Researcher: How does a nanobody cover a patch of greasy helical side chains while accommodating the aspartates beside it? The target is a phytoene/squalene synthase family protein from Flavobacteriales.

Its sequence is: MKEIFDIVSYRSSEITTKLYSTSFSLGIKALDRELHKPIYAIYGFVRLADEIVDTFHNFDKETLLSKFKHDTHESIKDKISLNPILNSFQDVVNSYNIDLDLVDTF

The starting nanobody is: QVQLQESGGGLVQAGGSLRLSCTASGRLRGIPAMGWFRQAPGKEREFVATVLIYIGNTDYADSVKGRFTISRDNAKNTVYLQMNSLKPEDTAVYYCAASRTFSTDPADGFDYWGQGTQVTVSS

Predicted complex (target, then binder):
Amino acid sequence: MKEIFDIVSYRSSEITTKLYSTSFSLGIKALDRELHKPIYAIYGFVRLADEIVDTFHNFDKETLLSKFKHDTHESIKDKISLNPILNSFQDVVNSYNIDLDLVDTF
Amino acid sequence: QVQLQESGGGLVQAGGSLRLSCTASGRLRGIPAMGWFRQAPGKEREFVATVLIYIGNTDYADSVKGRFTISRDNAKNTVYLQMNSLKPEDTAVYYCAASRTFSTDPADGFDYWGQGTQVTVSS
């Protein structure tokens, strides 16, 4: 069911955000609770993008980044991704009308 | 590696207005917040305003609520501080800051700082 997959997607983004930055996650807790899920979705995506650009040097990062950028735009257009991080991200982008200039700064 | 450049400071009479600008350059991906801090002579740097870059939520120090407005232009990578109804106690060096966290405490949350712009409010 897509509803369960969307739950998995948001929890995956929360886990990603928390594992990569404890201080960032503590800052999120100071915000209104209605903002927690969309912010985790955004910054789980940002963390994954950062790993491709800044950490995965032993891999073909240019190919990985190109695929990631493509998949990001397709997920926003299609309103779904099989990548849980991209799936929650596209849901927030589409639901909150996130500025595409921010999405395209990769 | 984020660089911040403030502009728009100057001398203004009490009751007047100024608009500060902060243009960011470098690796801007994922910056969660930008904001303004100020430091008057002999005082500690204090929080003025912040904006969450992606969602747009804002926060203000009590001393400036209703008078100051923070806004952003993401296409220009620029954050603004509109300062209205200025008072002599608003006189300070105003610093733009960017962070990797949502904390308003400079020691905890803001990693990148501009050089500052002087705002002087005369009576």

Modeller: All structures and effects here are model predictions, untested by experiment. With each chain numbered sequentially, binder R27 and R29 form salt bridges to the target's aspartates, while binder P32, the stretch from L52 to I55, and F102 meet the nonpolar surface.

Researcher: What does the mutant P32->E + L52->W, in CDR1 and CDR2, do?

Modeller: Predicted affinity falls sharply. Binder P32 normally rests against target F24 and Y43, and binder L52 against target L31. The mutant cannot be placed reliably; a charge beside aromatic rings or the bulk of tryptophan could be responsible.

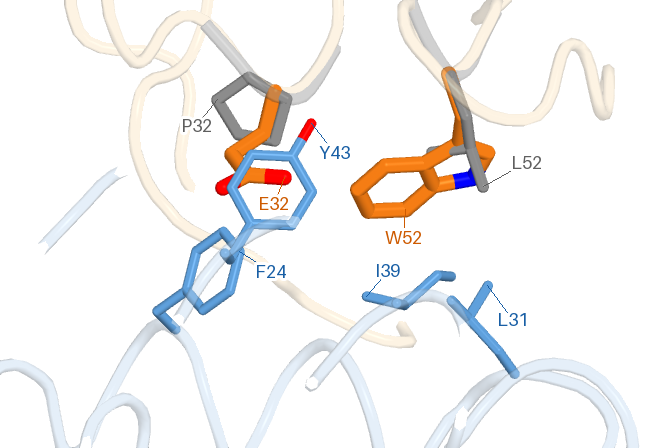
P32->E + L52->W overlaid on the earlier pose near target F24, L31 and Y43, with old side chains gray, new ones orange and target residues blue. Dashes in these pictures mark polar contacts in a single prediction; the description keeps to bonds found in a majority of the models.

Researcher: And R29->F in CDR1?

Modeller: Predicted affinity rises, making this the best design so far. Arginine's salt bridges to target D50 and D54 give way to a ring lying against F45, V46, A49, T105 and F106. Covering that largely nonpolar surface seems worth more than the charge pairs.

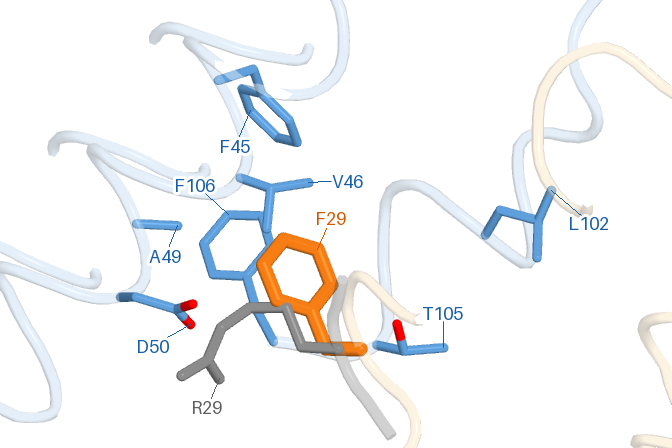
R29->F among target F45, V46, A49, D50 and F106.

Researcher: What about Y54->L + F102->L, in CDR2 and CDR3?

Modeller: There is a large fall in predicted affinity, and no dependable pose. Binder Y54 ordinarily meets target I42 and L102, while binder F102 spans target F24, G27, I28, L31 and I39. Leucines remain hydrophobic but may lack the reach of the rings.

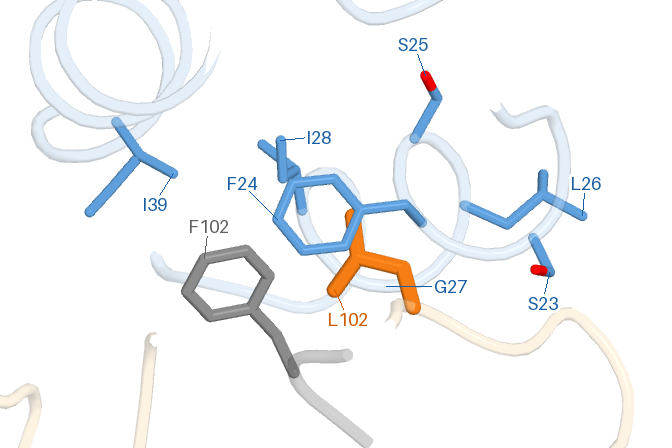
F102->L overlaid on the earlier pose near target F24, I28 and I39.

Researcher: How does G30->A + R100->Q, in CDR1 and CDR3, fare?

Modeller: Predicted affinity falls steeply, and the placement becomes uncertain. Binder G30 only grazes target V46, as binder R100 does target F24, so the contacts explain little. Glycine may permit a loop shape that larger residues resist.

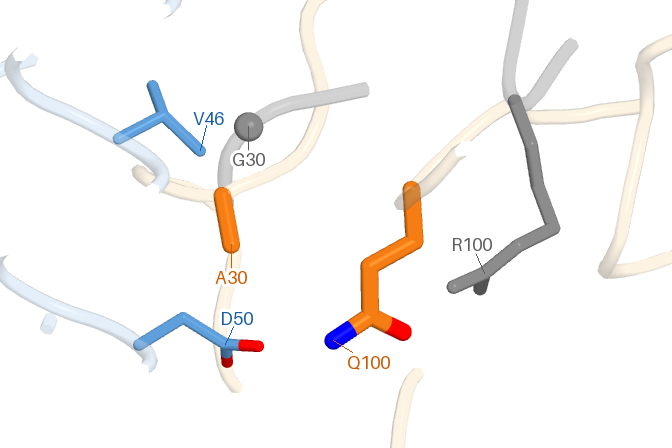
G30->A + R100->Q with target V46 and D50.

Researcher: Suppose the substitutions are I55->M + R100->P?

Modeller: That mutant's predicted affinity falls a long way, with no trustworthy pose. Binder I55 in CDR2 normally sits against target I39, I42 and Y96. Flexible methionine might fit less well, or proline might distort CDR3; their effects cannot be separated.

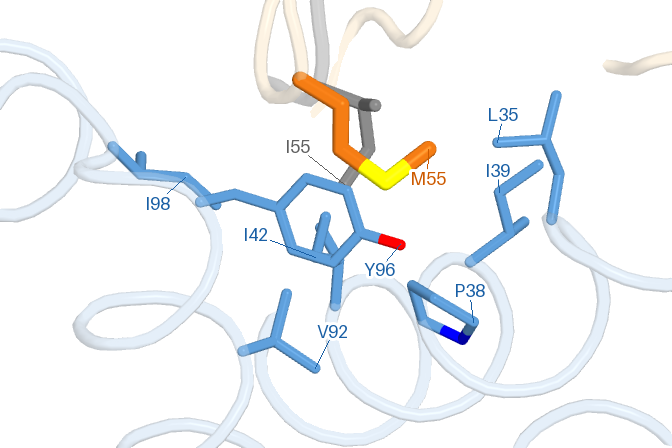
I55->M near target I39, I42 and Y96.

Researcher: What happens with I55->L + P106->E?

Modeller: Predicted affinity rises, and both substitutions carry forward. Leucine keeps target I39, I42 and Y96 and adds P38, suggesting that its branching suits this surface. Binder position 106 in CDR3 has no lasting contact either way, but it may still contribute.

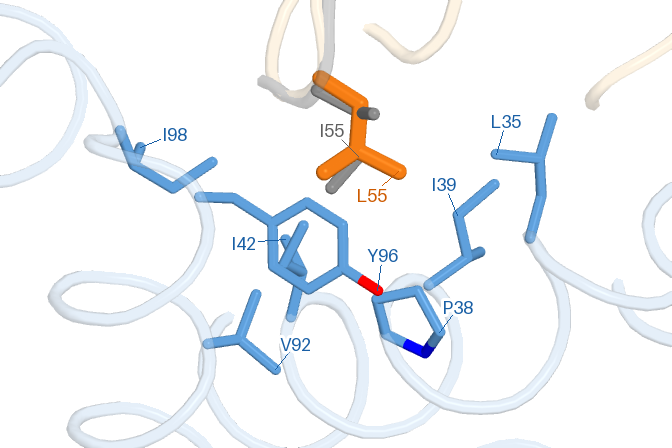
I55->L near target P38, I39, I42 and Y96.

Researcher: And I31->M + Y54->R, in CDR1 and CDR2?

Modeller: Predicted affinity falls heavily, leaving the binding arrangement unclear. Binder I31 originally just brushes target Y43, whereas binder Y54 nestles against target I42, Y43 and L102. Burying arginine's charge there is plausibly costly.

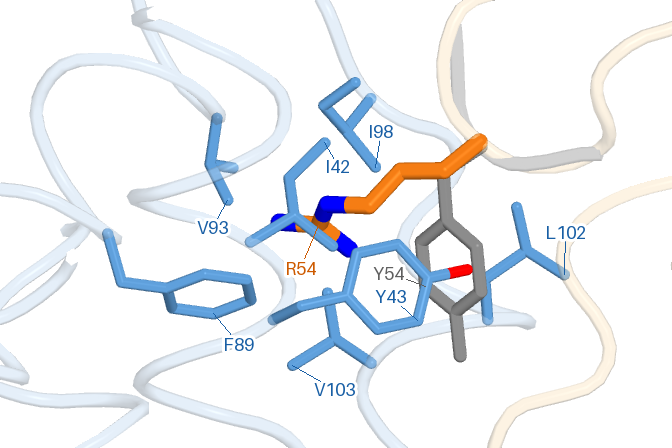
Y54->R overlaid on the earlier pose near target I42, Y43 and L102.

Researcher: What does Y54->F do alone?

Modeller: Predicted affinity is essentially unchanged, so tyrosine stays. Phenylalanine retains target I42, Y43 and L102 and also reaches I98. The ring appears to matter more than the hydroxyl.

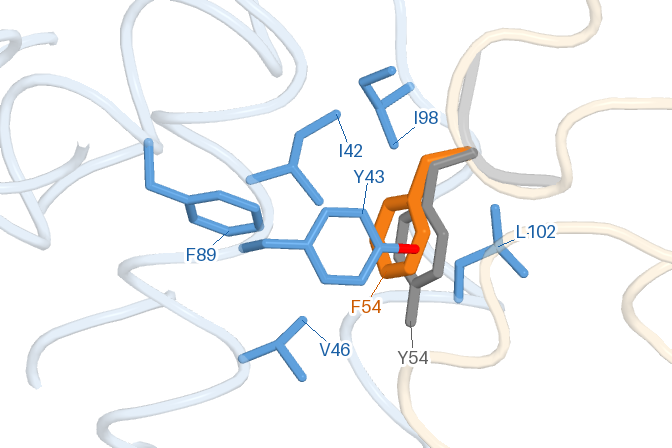
Y54->F among target I42, Y43, I98 and L102.

Researcher: How about P32->V in CDR1?

Modeller: It makes predicted affinity fall. Valine gives up proline's contacts with target F24 and Y43 and merely skims V46. Target Y43 also loses its hydrogen bond to the binder's G30 backbone and its contact with binder Y54, which picks up target V46. Proline probably both fills space and shapes the loop.

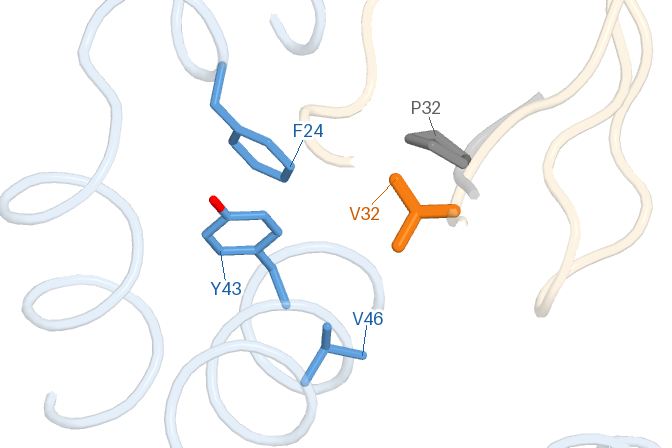
P32->V with target F24, Y43 and V46.

Researcher: And P32->T + Y54->E?

Modeller: Predicted affinity falls greatly, and no convincing pose emerges. Both original residues touch target Y43 and its hydrophobic neighbours. Threonine removes proline's constraint, and glutamate would have to shed water to replace the ring; either could hurt.

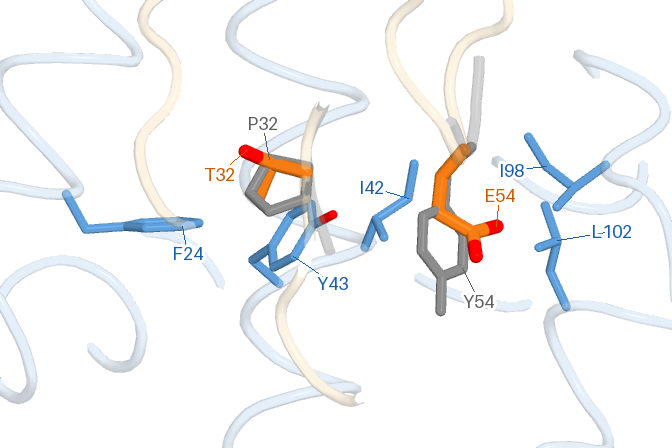
P32->T + Y54->E overlaid on the earlier pose near target F24, I42 and Y43.

Researcher: What comes of G30->L + F102->L?

Modeller: A steep fall in predicted affinity. Binder L30 reaches target A49 and D50, but the backbone hydrogen bond to Y43 disappears. Binder L102 keeps target F24 and I39 while losing G27, I28, L31 and Y43. Among other shifts, binder R100 approaches the like charge of target R47, so the damage may extend beyond the two substituted positions.

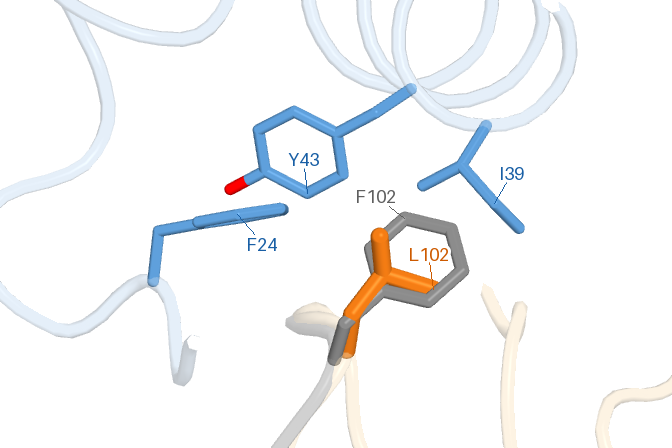
F102->L near target F24, I39 and Y43, with the old binder overlaid on the new pose.

Researcher: What about I31->F in CDR1?

Modeller: Predicted affinity falls. Isoleucine's light touch on target Y43 goes, and the ring finds no stable partner. Binder G30 and Y54 lose target Y43 too, and binder R27 loses its salt bridge to target D54. The loop seems to shift, and new contacts, including a salt bridge from binder R100 to target D50, apparently cannot compensate.

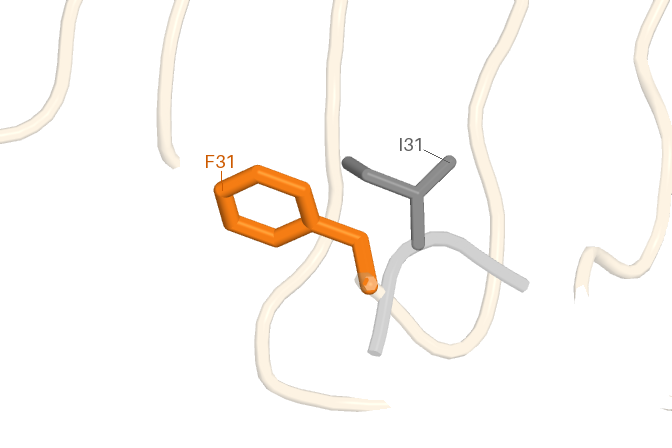
I31->F, with no target residue near enough to draw.

Researcher: How does F29->K + L55->S turn out?

Modeller: Predicted affinity falls drastically, with no reliable placement. Binder F29 ordinarily covers the target's patch around F45 and F106, and binder L55 the one around I39 and I42. A charged chain and a small polar group probably cover them poorly, though neither is isolated here.

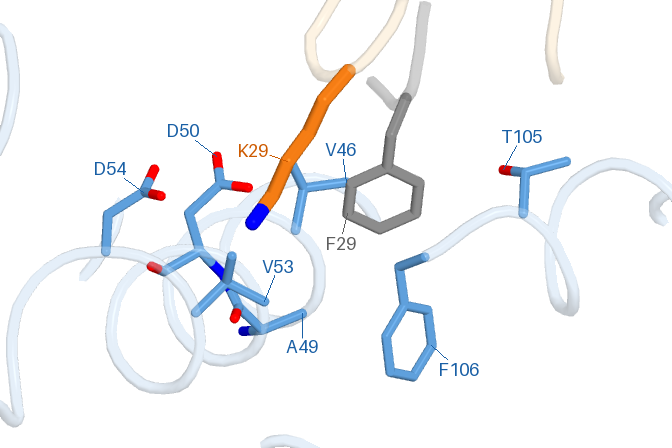
F29->K overlaid on the earlier pose near target V46, D50 and F106.

Researcher: And Y54->Q + T101->I, in CDR2 and CDR3?

Modeller: Here predicted affinity falls sharply too, and the pose is unresolved. Binder T101 has only a glancing contact with target F24. I suspect the loss of the ring against target I42, Y43 and L102, since every mutant lacking an aromatic residue there fares badly, but each also carries another substitution.

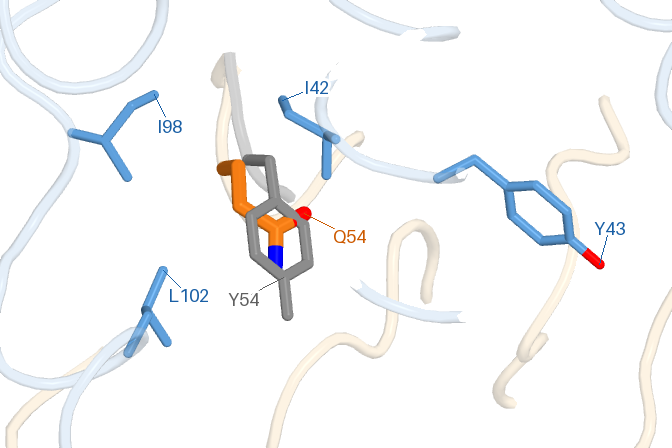
Y54->Q near target I42, Y43 and L102.

Researcher: What does L28->T + S103->G do, in CDR1 and CDR3?

Modeller: Predicted affinity rises, and this becomes the best design so far. Neither position holds a steady contact before or after, so the contacts do not explain the gain.

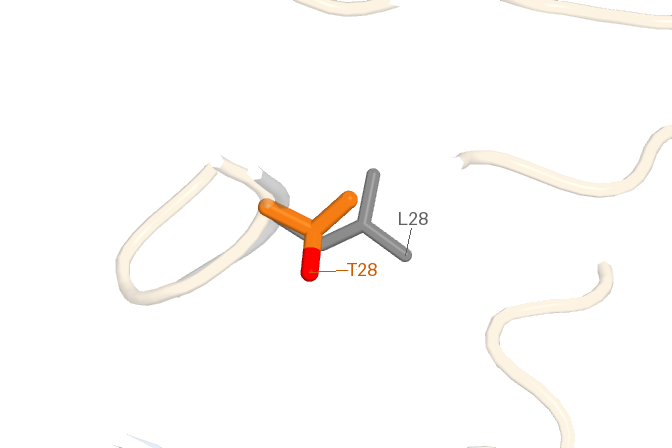
L28->T, with no target residue close enough to show.

Researcher: And F102->L by itself?

Modeller: Predicted affinity falls, so phenylalanine stays. Leucine holds target F24, I28 and I39 but loses L31 and Y43. With the substitution isolated, the likely explanation is that this broad patch needs the ring's larger surface.

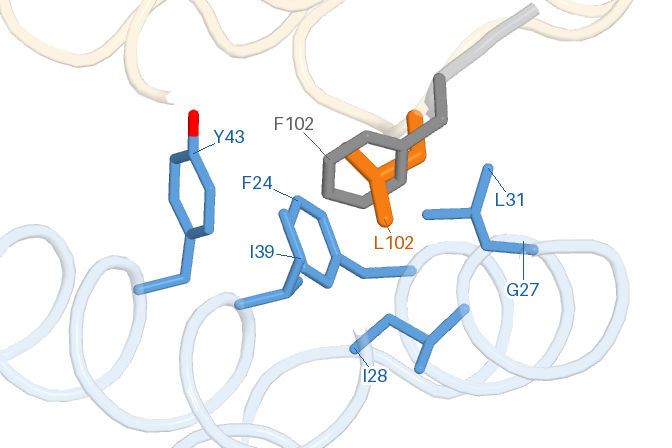
F102->L among target F24, I28, L31, I39 and Y43.

Researcher: Which design is best overall?

Modeller: The one carrying L28->T + R29->F + I55->L + S103->G + P106->E, with predicted affinity far above the start and a confidently modelled interface.

Its sequence is: QVQLQESGGGLVQAGGSLRLSCTASGRTFGIPAMGWFRQAPGKEREFVATVLIYLGNTDYADSVKGRFTISRDNAKNTVYLQMNSLKPEDTAVYYCAASRTFGTDEADGFDYWGQGTQVTVSS

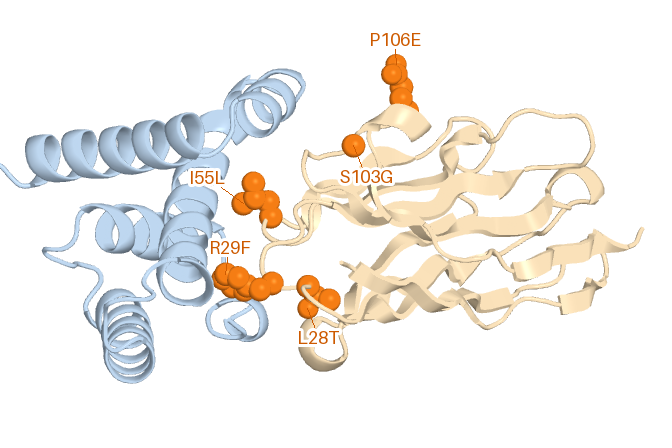
The whole final complex, with the target pale blue, the binder pale orange and side chains that differ from the start as orange spheres.

Researcher: What does this target want from a binder?

Modeller: The predictions favor well-fitted hydrophobic side chains on all three loops. Binder F29 covers target F45, V46, A49 and F106, and binder F102 spans target F24, I28, L31, I39 and Y43. Binder position 54 takes tyrosine or phenylalanine against target I42, Y43 and L102, with binder L55 alongside on target P38, I39, I42 and Y96. Binder G30 and P32 appear to hold CDR1 against target Y43. Two polar links also persist, from binder R27 to target D54 and from framework N74 to target D99, though no mutant substitutes either.

The predictions argue against adding bulk at binder positions 30 and 31, replacing P32 or shrinking F102. They also disfavor charged or polar replacements for F29, Y54 and L55, although much of that evidence comes from paired substitutions.